# Tuning a minibinder against a DUF309 protein

The target, a DUF309 domain-containing protein from Bacillaceae: MERSIFFLRFPNAYIQFLIHFHGDRDYFECHEILEDYWKDTEPGNRNSIWVGFIQLAVAQYHYRRGNDIGAKKLLLKSMNILKQRKIELTKLGIDIDPFFVLLESLYTSYINGSAYKNINLPICDQYLLSICKKECVQSGLEWCSDDDHISNFIVHRHLYKDRADVETRRK

The starting design, a 76-residue minibinder: QRRRRMPTEKSVEEFQKTLRLFQQLVAAYQASGEGSDPVARAQILMEIFRKGRQAKRQARFLANGADEDDDDFFEQ

Structure prediction before any mutation:
Amino acid sequence: MERSIFFLRFPNAYIQFLIHFHGDRDYFECHEILEDYWKDTEPGNRNSIWVGFIQLAVAQYHYRRGNDIGAKKLLLKSMNILKQRKIELTKLGIDIDPFFVLLESLYTSYINGSAYKNINLPICDQYLLSICKKECVQSGLEWCSDDDHISNFIVHRHLYKDRADVETRRK
Amino acid sequence: QRRRRMPTEKSVEEFQKTLRLFQQLVAAYQASGEGSDPVARAQILMEIFRKGRQAKRQARFLANGADEDDDDFFEQ
């Protein structure tokens, strides 16, 4: 009998965040998953690492939609939290130096008004990478996709309250 | 306290609708069976988790009256 909890060195919410952040680029879903986890595990902790990841995802969400001001503000808040959480980031399989190089580069691109682009968090934990890739395949997603064809549903996700009622064919 | 939003009859109706949709998703998962397309089954599970989180937020609102989505990161 295989005990699946025994294989997980990482919270399931973190894995699900990673597959949506890197797979379908559904940043609203990233926020939903981690906010629920944050409220369960660290309610009221506005300096939680989960808040840092939420703000990163929501910054990308806003930037993709053309809200540059909101995106810059959230990314800066995210970076301030994450800089204080390097040990936790390492335990979550993040490659610290390239991670902060990535975030600084992203912030510079926001300031310069560069076109939105997908980013890939530098993960150095090979077990975590194998889980993320497997989970993406099982869900019909491509890990670290560079596809420009993100659906309008995902881009404007916050406008849809009930995903079960929403068709991708909506305007 | 005017800042705190309180649940109404509509809040209960929205929660009941969420629970019905959740039950429909569970039924779709059961009907899909283990022999069906595993990607389609996984996507139904994702929708079940999404609806479950929505139900959880609604239950918190019914219990406490605050709408956590209004205090969310999307107000920018």
């Amino acid at each position: 009998m295989e005990r699946s909890i025994f294989f997980l060195r990482f919270p399931n919410a973190y894995i699900q965040f990673l597959i949506h952040f890197h797979g379908d680029r559904d940043y609203f879903e990233c926020h939903e998953i981690l906010e629920d986890y944050w409220k369960d595990t660290e309610p009221g902790n506005r300096n939680s690492i989960w808040v840092g990841f939420i703000q990163l995802a929501v910054a990308q969400y806003h930037y993709r939609r053309g809200n540059d001001i909101g995106a810059k503000k959230l990314l800066l808040k995210s970076m301030n939290i994450l800089k204080q959480r390097k040990i936790e980031l390492t335990k979550l399989g993040i490659d610290i130096d390239p991670f902060f190089v990535l975030l600084e580069s992203l912030y510079t691109s926001y300031i310069n008004g560069s076109a939105y682009k997908n980013i890939n968090l530098p993960i150095c934990d090979q077990y975590l990478l194998s889980i993320c890739k497997k989970e993406c395949v099982q869900s019909g997603l491509e890990w670290c996709s560079d596809d420009d064809h993100i659906s309008n549903f995902i881009v404007h996700r916050h406008l849809y309250k009930d995903r079960a009622d929403v068709e991708t064919r909506r305007k | 306290q005017r800042r705190r939003r309180m649940p109404t009859e509509k809040s209960v109706e929205e929660f009941q609708k969420t629970l019905r949709l959740f039950q429909q998703l569970v039924a779709a998962y059961q009907a899909s069976g283990e022999g069906s397309d595993p990607v389609a089954r996984a996507q139904i599970l994702m929708e079940i988790f999404r609806k479950g989180r929505q139900a959880k937020r609604q239950a918190r609102f019914l219990a406490n009256g605050a709408d956590e989505d209004d205090d969310d990161f999307f107000e920018q």

The site is mostly helical. An acidic stretch of the target (Glu29, Glu32, Asp36, Asp40) faces arginines and a lysine on the binder's second helix, which also reaches the target's Ser139. Nearby, a largely hydrophobic pocket, including the target's Phe28, His31, Ile54, Val58 and Tyr61, holds Phe73 and Phe74 from the binder's tail.

All structures and effects described here are inferred from computation, not measured. Each trial makes its swaps in the incumbent, the best binder so far, and is compared with it.

## 1. K17E and F73Y

With K17E and F73Y, the design ranks higher and becomes the incumbent. Position 17, in the first helix, has no lasting contact either way. In the tail, Tyr73 keeps the target's His31, Ile54, Gln55 and Val58, trades Trp38 and Val51 for Leu74, and hydrogen-bonds through its backbone to His62. The pose shifts, and the binder's Phe74 gains the target's His158. A better-seated tail is a plausible cause, though neither swap is isolated.

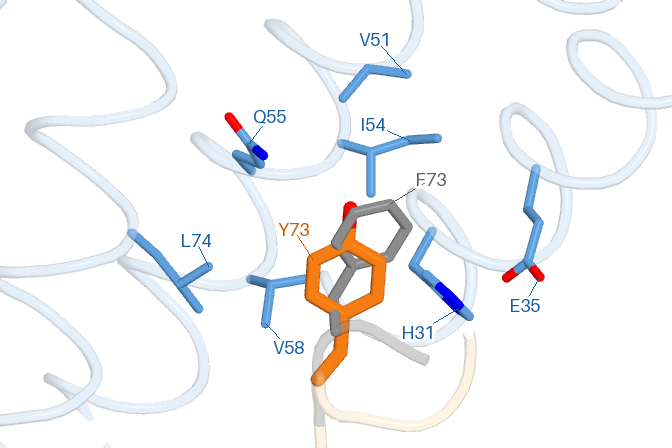
F73Y near the target's His31, Ile54, Gln55 and Val58, with the old side chain gray, the new one orange and target residues blue. Only one of the repeated predictions is pictured each time, with dashes for its possible hydrogen bonds; the text goes by what most predictions agree on, which may be fewer bonds.

## 2. Q43L and Y73H

Q43L with Y73H ranks far lower. Gln43, on the second helix, hydrogen-bonds to the backbone of the target's Ser139, which a leucine side chain cannot do. The smaller, more polar His73 keeps the target's His31, Val58 and His62 but lets go of Ile54, Gln55 and Leu74. Either loss could account for the drop.

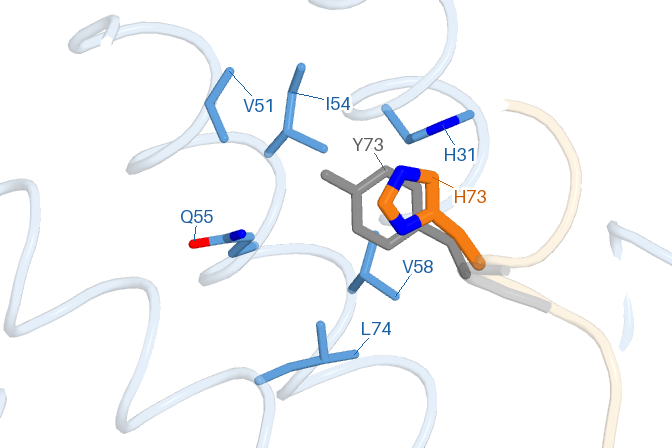
Y73H among the target's His31, Ile54, Gln55, Val58 and Leu74.

## 3. E14H and K56H

Combining E14H and K56H is predicted to be very harmful, and the binder can no longer be placed reliably. In the incumbent, Glu14 on the first helix only grazes the target's Asp162, whereas Lys56 on the second forms salt bridges with Asp36 and Asp40. Histidine is shorter and mostly neutral, making position 56 the likelier cause.

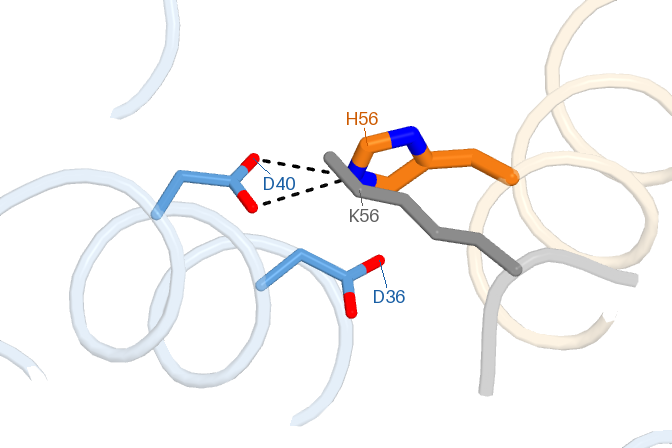
K56H beside the target's Asp36 and Asp40.

## 4. R2K and R53Y

The design carrying R2K and R53Y underperforms badly in silico, with no trustworthy pose. R2K keeps a positive charge at the binder's N-terminus, previously near the target's Arg46. R53Y removes a second-helix arginine that pairs with the target's Glu29 and lies against Ile33 and Asp36. Losing charge opposite this acidic surface is probably the greater disturbance.

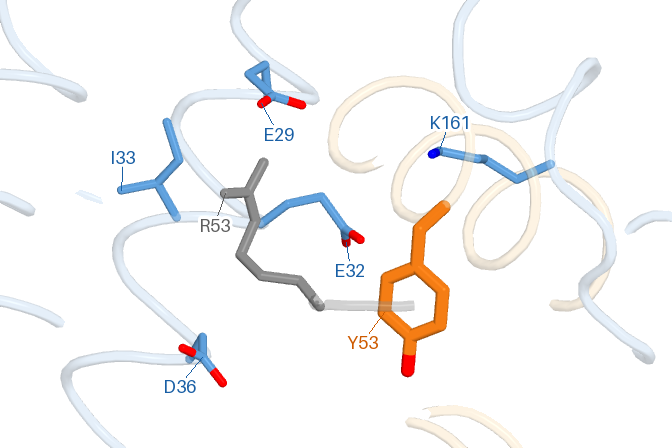
R53Y laid onto the incumbent's pose, near the target's Glu29, Glu32, Ile33 and Asp36.

## 5. E14R and V39N

After E14R and V39N, the modelled interaction gets weaker. Position 14 exchanges a faint contact with the target's Asp162 for one with Ala164. Val39, on the second helix, skims the target from Val137 to Gly140, while the polar Asn39 brushes only Gly140. Such marginal contacts do not clearly explain the result.

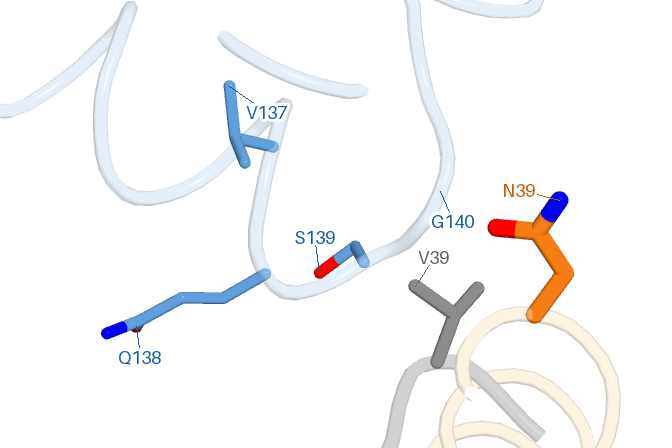
V39N next to the target's Val137, Gln138, Ser139 and Gly140.

## 6. R57K and F74E

R57K and F74E are together disfavored by the calculation. On the second helix, Lys57 preserves the salt bridge to the target's Glu32 and adds Glu35. In the tail, Phe74 rests against the target's Phe28, His31, Val58, Tyr61 and His158; glutamate keeps only His31 and brings negative charge close to Glu32 and Glu35. The pose moves, and Tyr73 loses the target's His62 and Leu74. Removing the ring looks like the main cost.

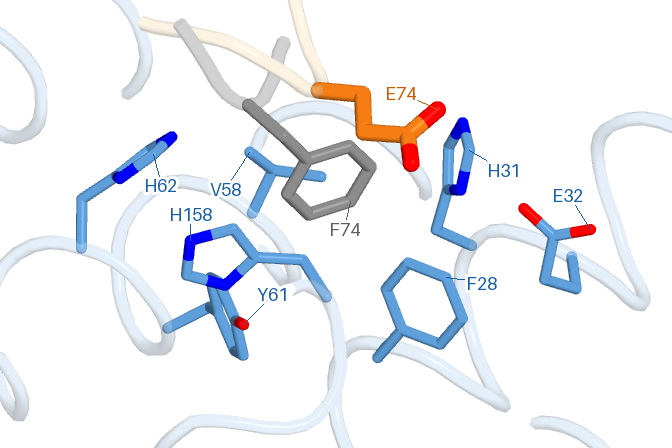
F74E with the target's Phe28, His31, Glu32, Val58 and Tyr61.

## 7. R50F and F74Y

Swapping in R50F and F74Y sends the design far down the ranking and leaves its placement uncertain. Arg50, on the second helix, forms a salt bridge with the target's Glu29, although it also lies near the like-charged Arg157. Phenylalanine cannot supply that bridge, and Tyr74 adds a hydroxyl that the pocket may not accommodate. The effects cannot be separated.

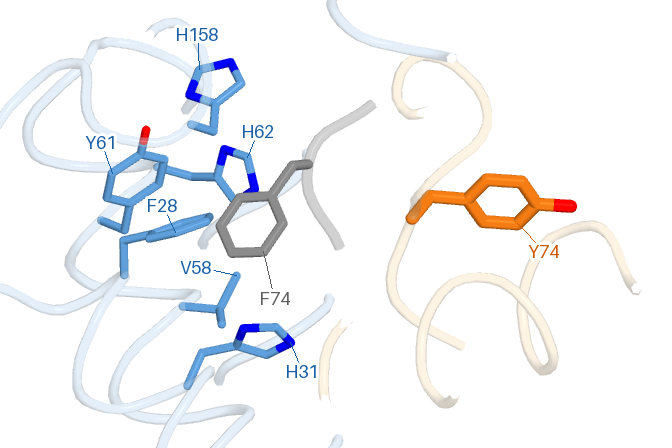
F74Y laid onto the incumbent's pose, among the target's Phe28, His31, Val58 and Tyr61.

## 8. D69E and F74L

The tail swaps D69E and F74L rank lower. Glu69 turns a faint contact with the target's Arg46 into a salt bridge, and the binder's Asp70 joins in. Leucine at 74 retains the target's Phe28, His31 and Val58 and gains a backbone hydrogen bond to His62, but misses Tyr61 and His158. Tyr73 also loses the target's Leu74. The new polar contacts apparently cannot offset a less filled pocket.

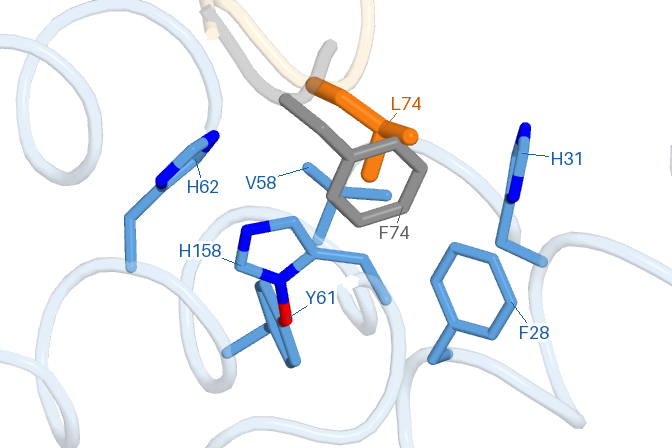
F74L facing the target's Phe28, His31, Val58, Tyr61 and His158.

## 9. K10Y and K56F

K10Y plus K56F is strongly disfavored, and no dependable complex emerges. Lys10, in the first helix, has no regular partner on the target. Phenylalanine at 56, however, removes the charge that pairs with the target's Asp36 and Asp40. The resemblance to trial 3 suggests that this position needs a positive side chain.

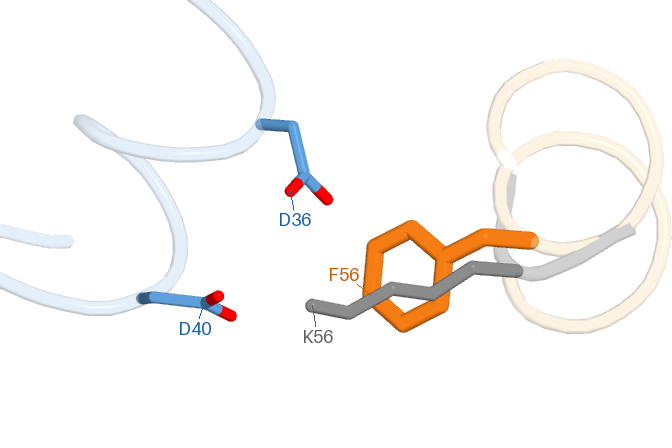
K56F laid onto the incumbent's pose, beside the target's Asp36 and Asp40.

## 10. F74V and E75M

With F74V and E75M, the binder underperforms in silico. The small Val74 touches only the target's His31. The pose shifts, and position 75, previously without a stable contact, puts its methionine against the target's Phe28, His31, Val58 and Tyr61. The pocket is refilled, but seemingly at a price: Tyr73 loses the target's His31, Ile54 and Gln55.

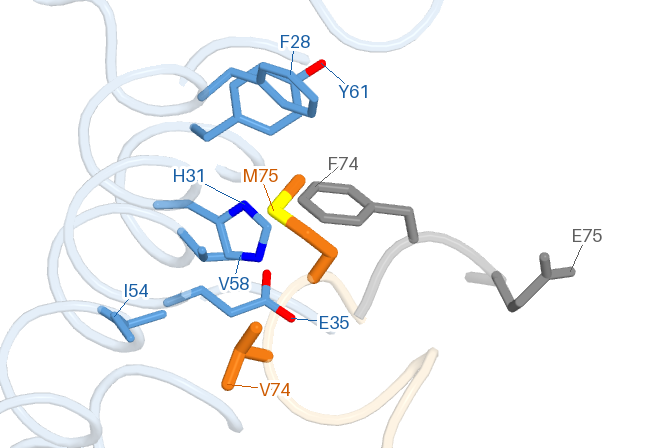
F74V and E75M, with the old binder laid onto the new pose, near the target's Phe28, His31, Val58 and Tyr61.

## 11. L21E and E68P

L21E and E68P are predicted to be helpful, and both enter the incumbent. Position 21, in the first helix, makes no persistent contact before or after. In the tail, Pro68 lightly meets the target's Arg46, where glutamate had no steady partner, and the binder's Asp67 gains a salt bridge to the target's Lys39. Proline restricts the backbone and may steady this loop, but the credit cannot be divided.

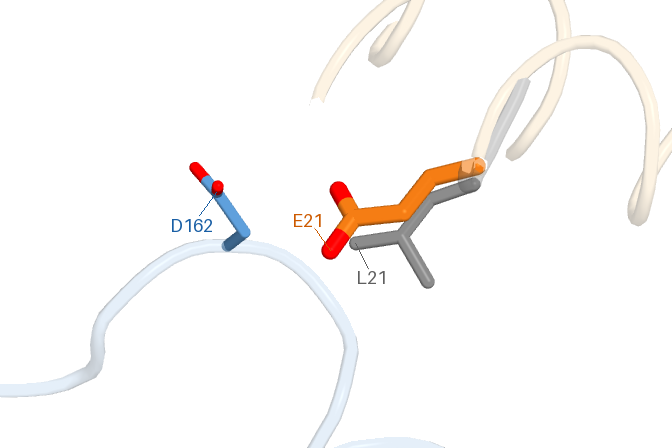
L21E and the target's Asp162.

## 12. A42R and Q54I

A42R and Q54I, both on the second helix, strengthen the modelled interaction and are carried forward. Ala42 only skirts the target's Gln138 and Ser139; the longer Arg42 lies along them and forms a salt bridge with Glu135. Position 54 still just grazes the target's Asp162. The binder's Met46 now meets the target's Ser139, and Pro68's backbone hydrogen-bonds to Arg46, although the binder's Arg60 loses the target's Asp36 and Lys39. The arginine at 42 offers the clearest likely explanation.

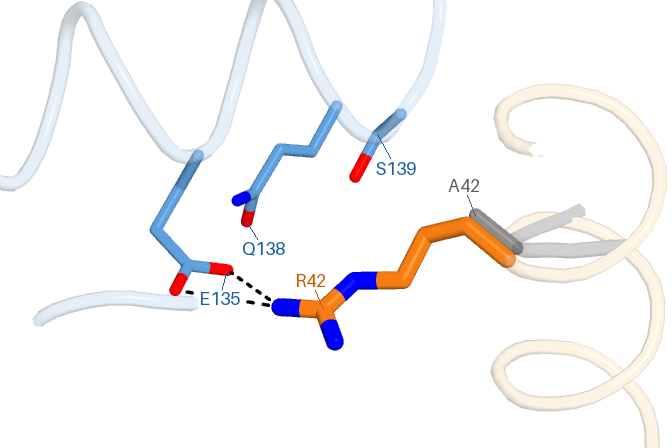
A42R alongside the target's Glu135, Gln138 and Ser139.

## 13. K56R and Y73L

Under K56R and Y73L, the modelled interaction becomes much weaker. Arg56 maintains the salt bridges to the target's Asp36 and Asp40, and the binder's Arg57 and Arg60 also pair with Asp36. By now, Tyr73 hydrogen-bonds to the target's Gln55 as well as His62. Leucine loses these bonds along with the target's His31, Val58 and Leu74, settling against Trp38, Val51 and Ile54. That points toward position 73, without clearing Arg56.

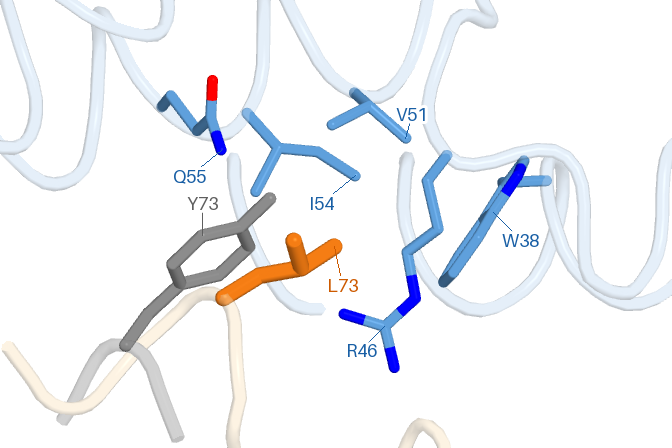
Y73L, with the old binder laid onto the new pose, near the target's Trp38, Val51, Ile54 and Gln55.

## 14. E14I and T18I

The first-helix swaps E14I and T18I rank lower. Neither original residue has a consistent contact in the incumbent. Ile14 now leans on the target's Glu167, and Ile18 brushes Ala164. The binder's Lys10 and Lys51 pair with the target's Glu167 and Asp162, respectively, while its Glu21 comes unfavorably near Asp162. With mostly added contacts, the decline has no clear explanation.

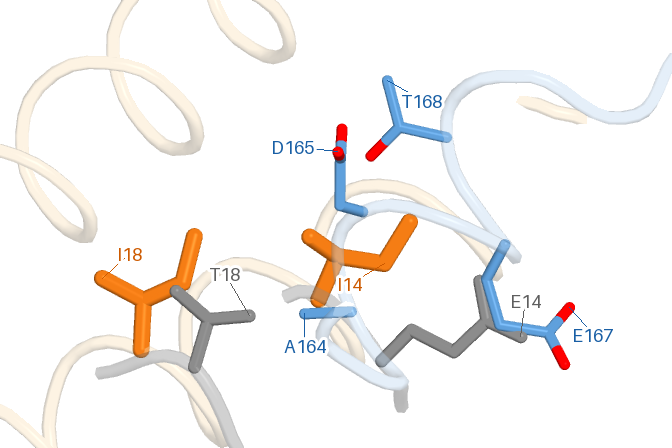
E14I and T18I near the target's Ala164, Asp165, Glu167 and Thr168.

## 15. D71Y and F74R

Together, D71Y and F74R are predicted to be harmful. Asp71 sits near the target's like-charged Glu35; Tyr71 instead contacts the target's Val58 and Leu74 and hydrogen-bonds to His62. Arg74 leaves the pocket to pair with the target's Glu167. In the shifted pose, Tyr73 moves from the target's Ile54 toward Phe28, and the binder's Pro68 and Asp69 lose their hydrogen bonds to the target's Arg46 and Gly44. The rearranged tail apparently cannot make up for Phe74.

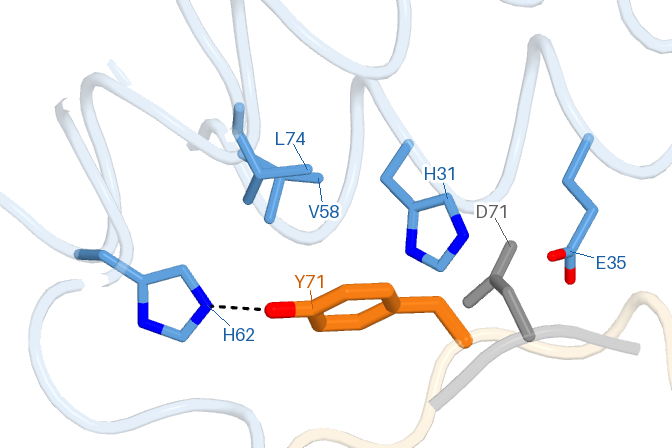
D71Y near the target's Glu35, Val58, His62 and Leu74.

## 16. E14Q and F74V

E14Q paired with F74V ranks far lower. Gln14 gains only a glancing contact with the target's Arg163. This time Val74 stays near the target's Phe28, Val58, Tyr61 and His158, but both it and Tyr73 lose His31. Valine probably fills the space poorly, although the contacts do not explain the size of the drop.

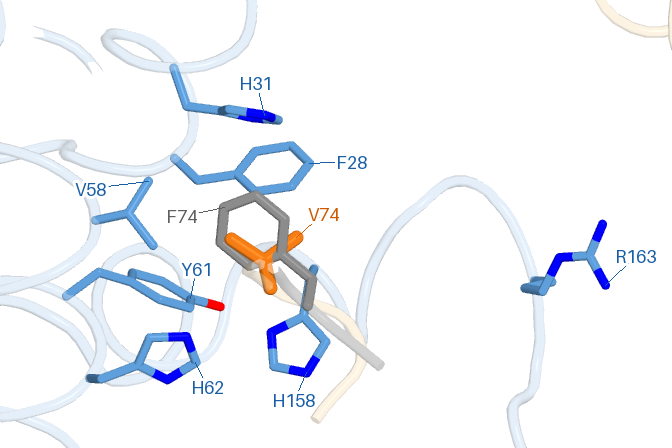
F74V among the target's Phe28, His31, Val58, Tyr61 and His158.

## 17. S11D and Y73F

The calculation disfavors S11D with Y73F. Position 11, in the first helix, has no sustained contact either way. Phe73 keeps the target's His31, Ile54, Val58 and Leu74 and the backbone bond to His62, but without a hydroxyl it loses the hydrogen bond to Gln55. This agrees with trial 1 in suggesting a preference for tyrosine, though each comparison includes another swap.

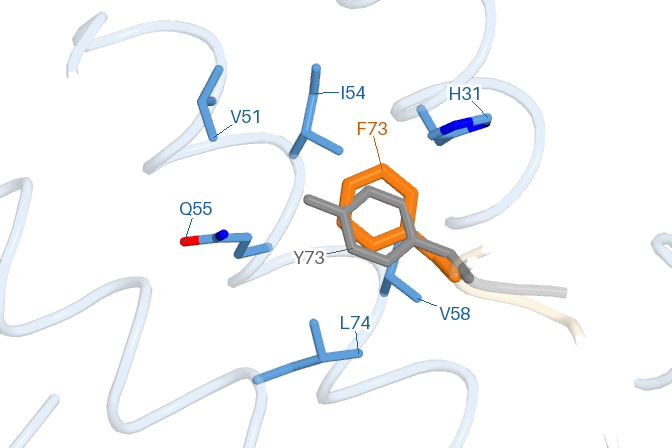
Y73F beside the target's His31, Ile54, Gln55, Val58 and Leu74.

## The resulting design

The overall best comes from trial 12 and carries K17E, L21E, A42R, Q54I, E68P and F73Y. It ranks far higher than the start, and its interface is predicted with confidence.

Its sequence: QRRRRMPTEKSVEEFQETLREFQQLVAAYQASGEGSDPVARRQILMEIFRKGRIAKRQARFLANGADPDDDDYFEQ

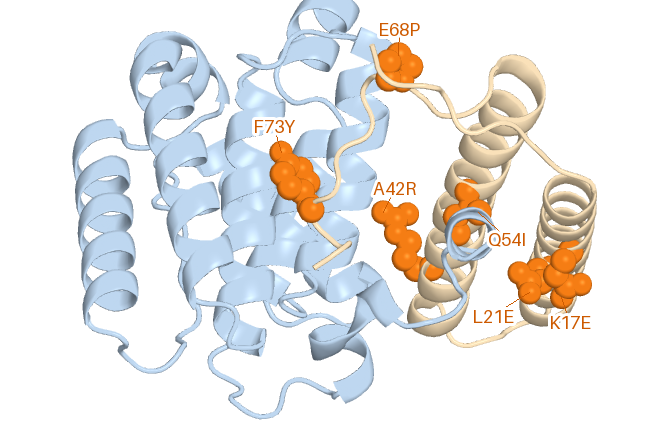
The final complex, with the target pale blue, the binder pale orange and side chains that differ from the start as orange spheres.

## What the target wants

The predictions favor a pair of aromatic residues in the binder's tail. Phe74 fits against the target's Phe28, His31, Val58, Tyr61 and His158, and every design replacing it ranks lower. Tyr73 combines hydrophobic contact with a hydrogen bond to the target's Gln55. Just before them, Asp67 and Pro68 engage the target's Lys39 and Arg46.

On the second helix, they favor long, positive side chains: Arg50 and Arg53 at the target's Glu29, Lys56 at Asp36 and Asp40, Arg57 at Glu32, and Arg42 at Glu135. The binder's Gln43 supplies a hydrogen bond to the target's Ser139 backbone.

Because swaps come in pairs, these preferences remain inferences. They argue against smaller or charged residues in the pocket, against rings in place of the charges at binder positions 50, 53 and 56, and against adding peripheral contacts at the expense of the aromatic pair.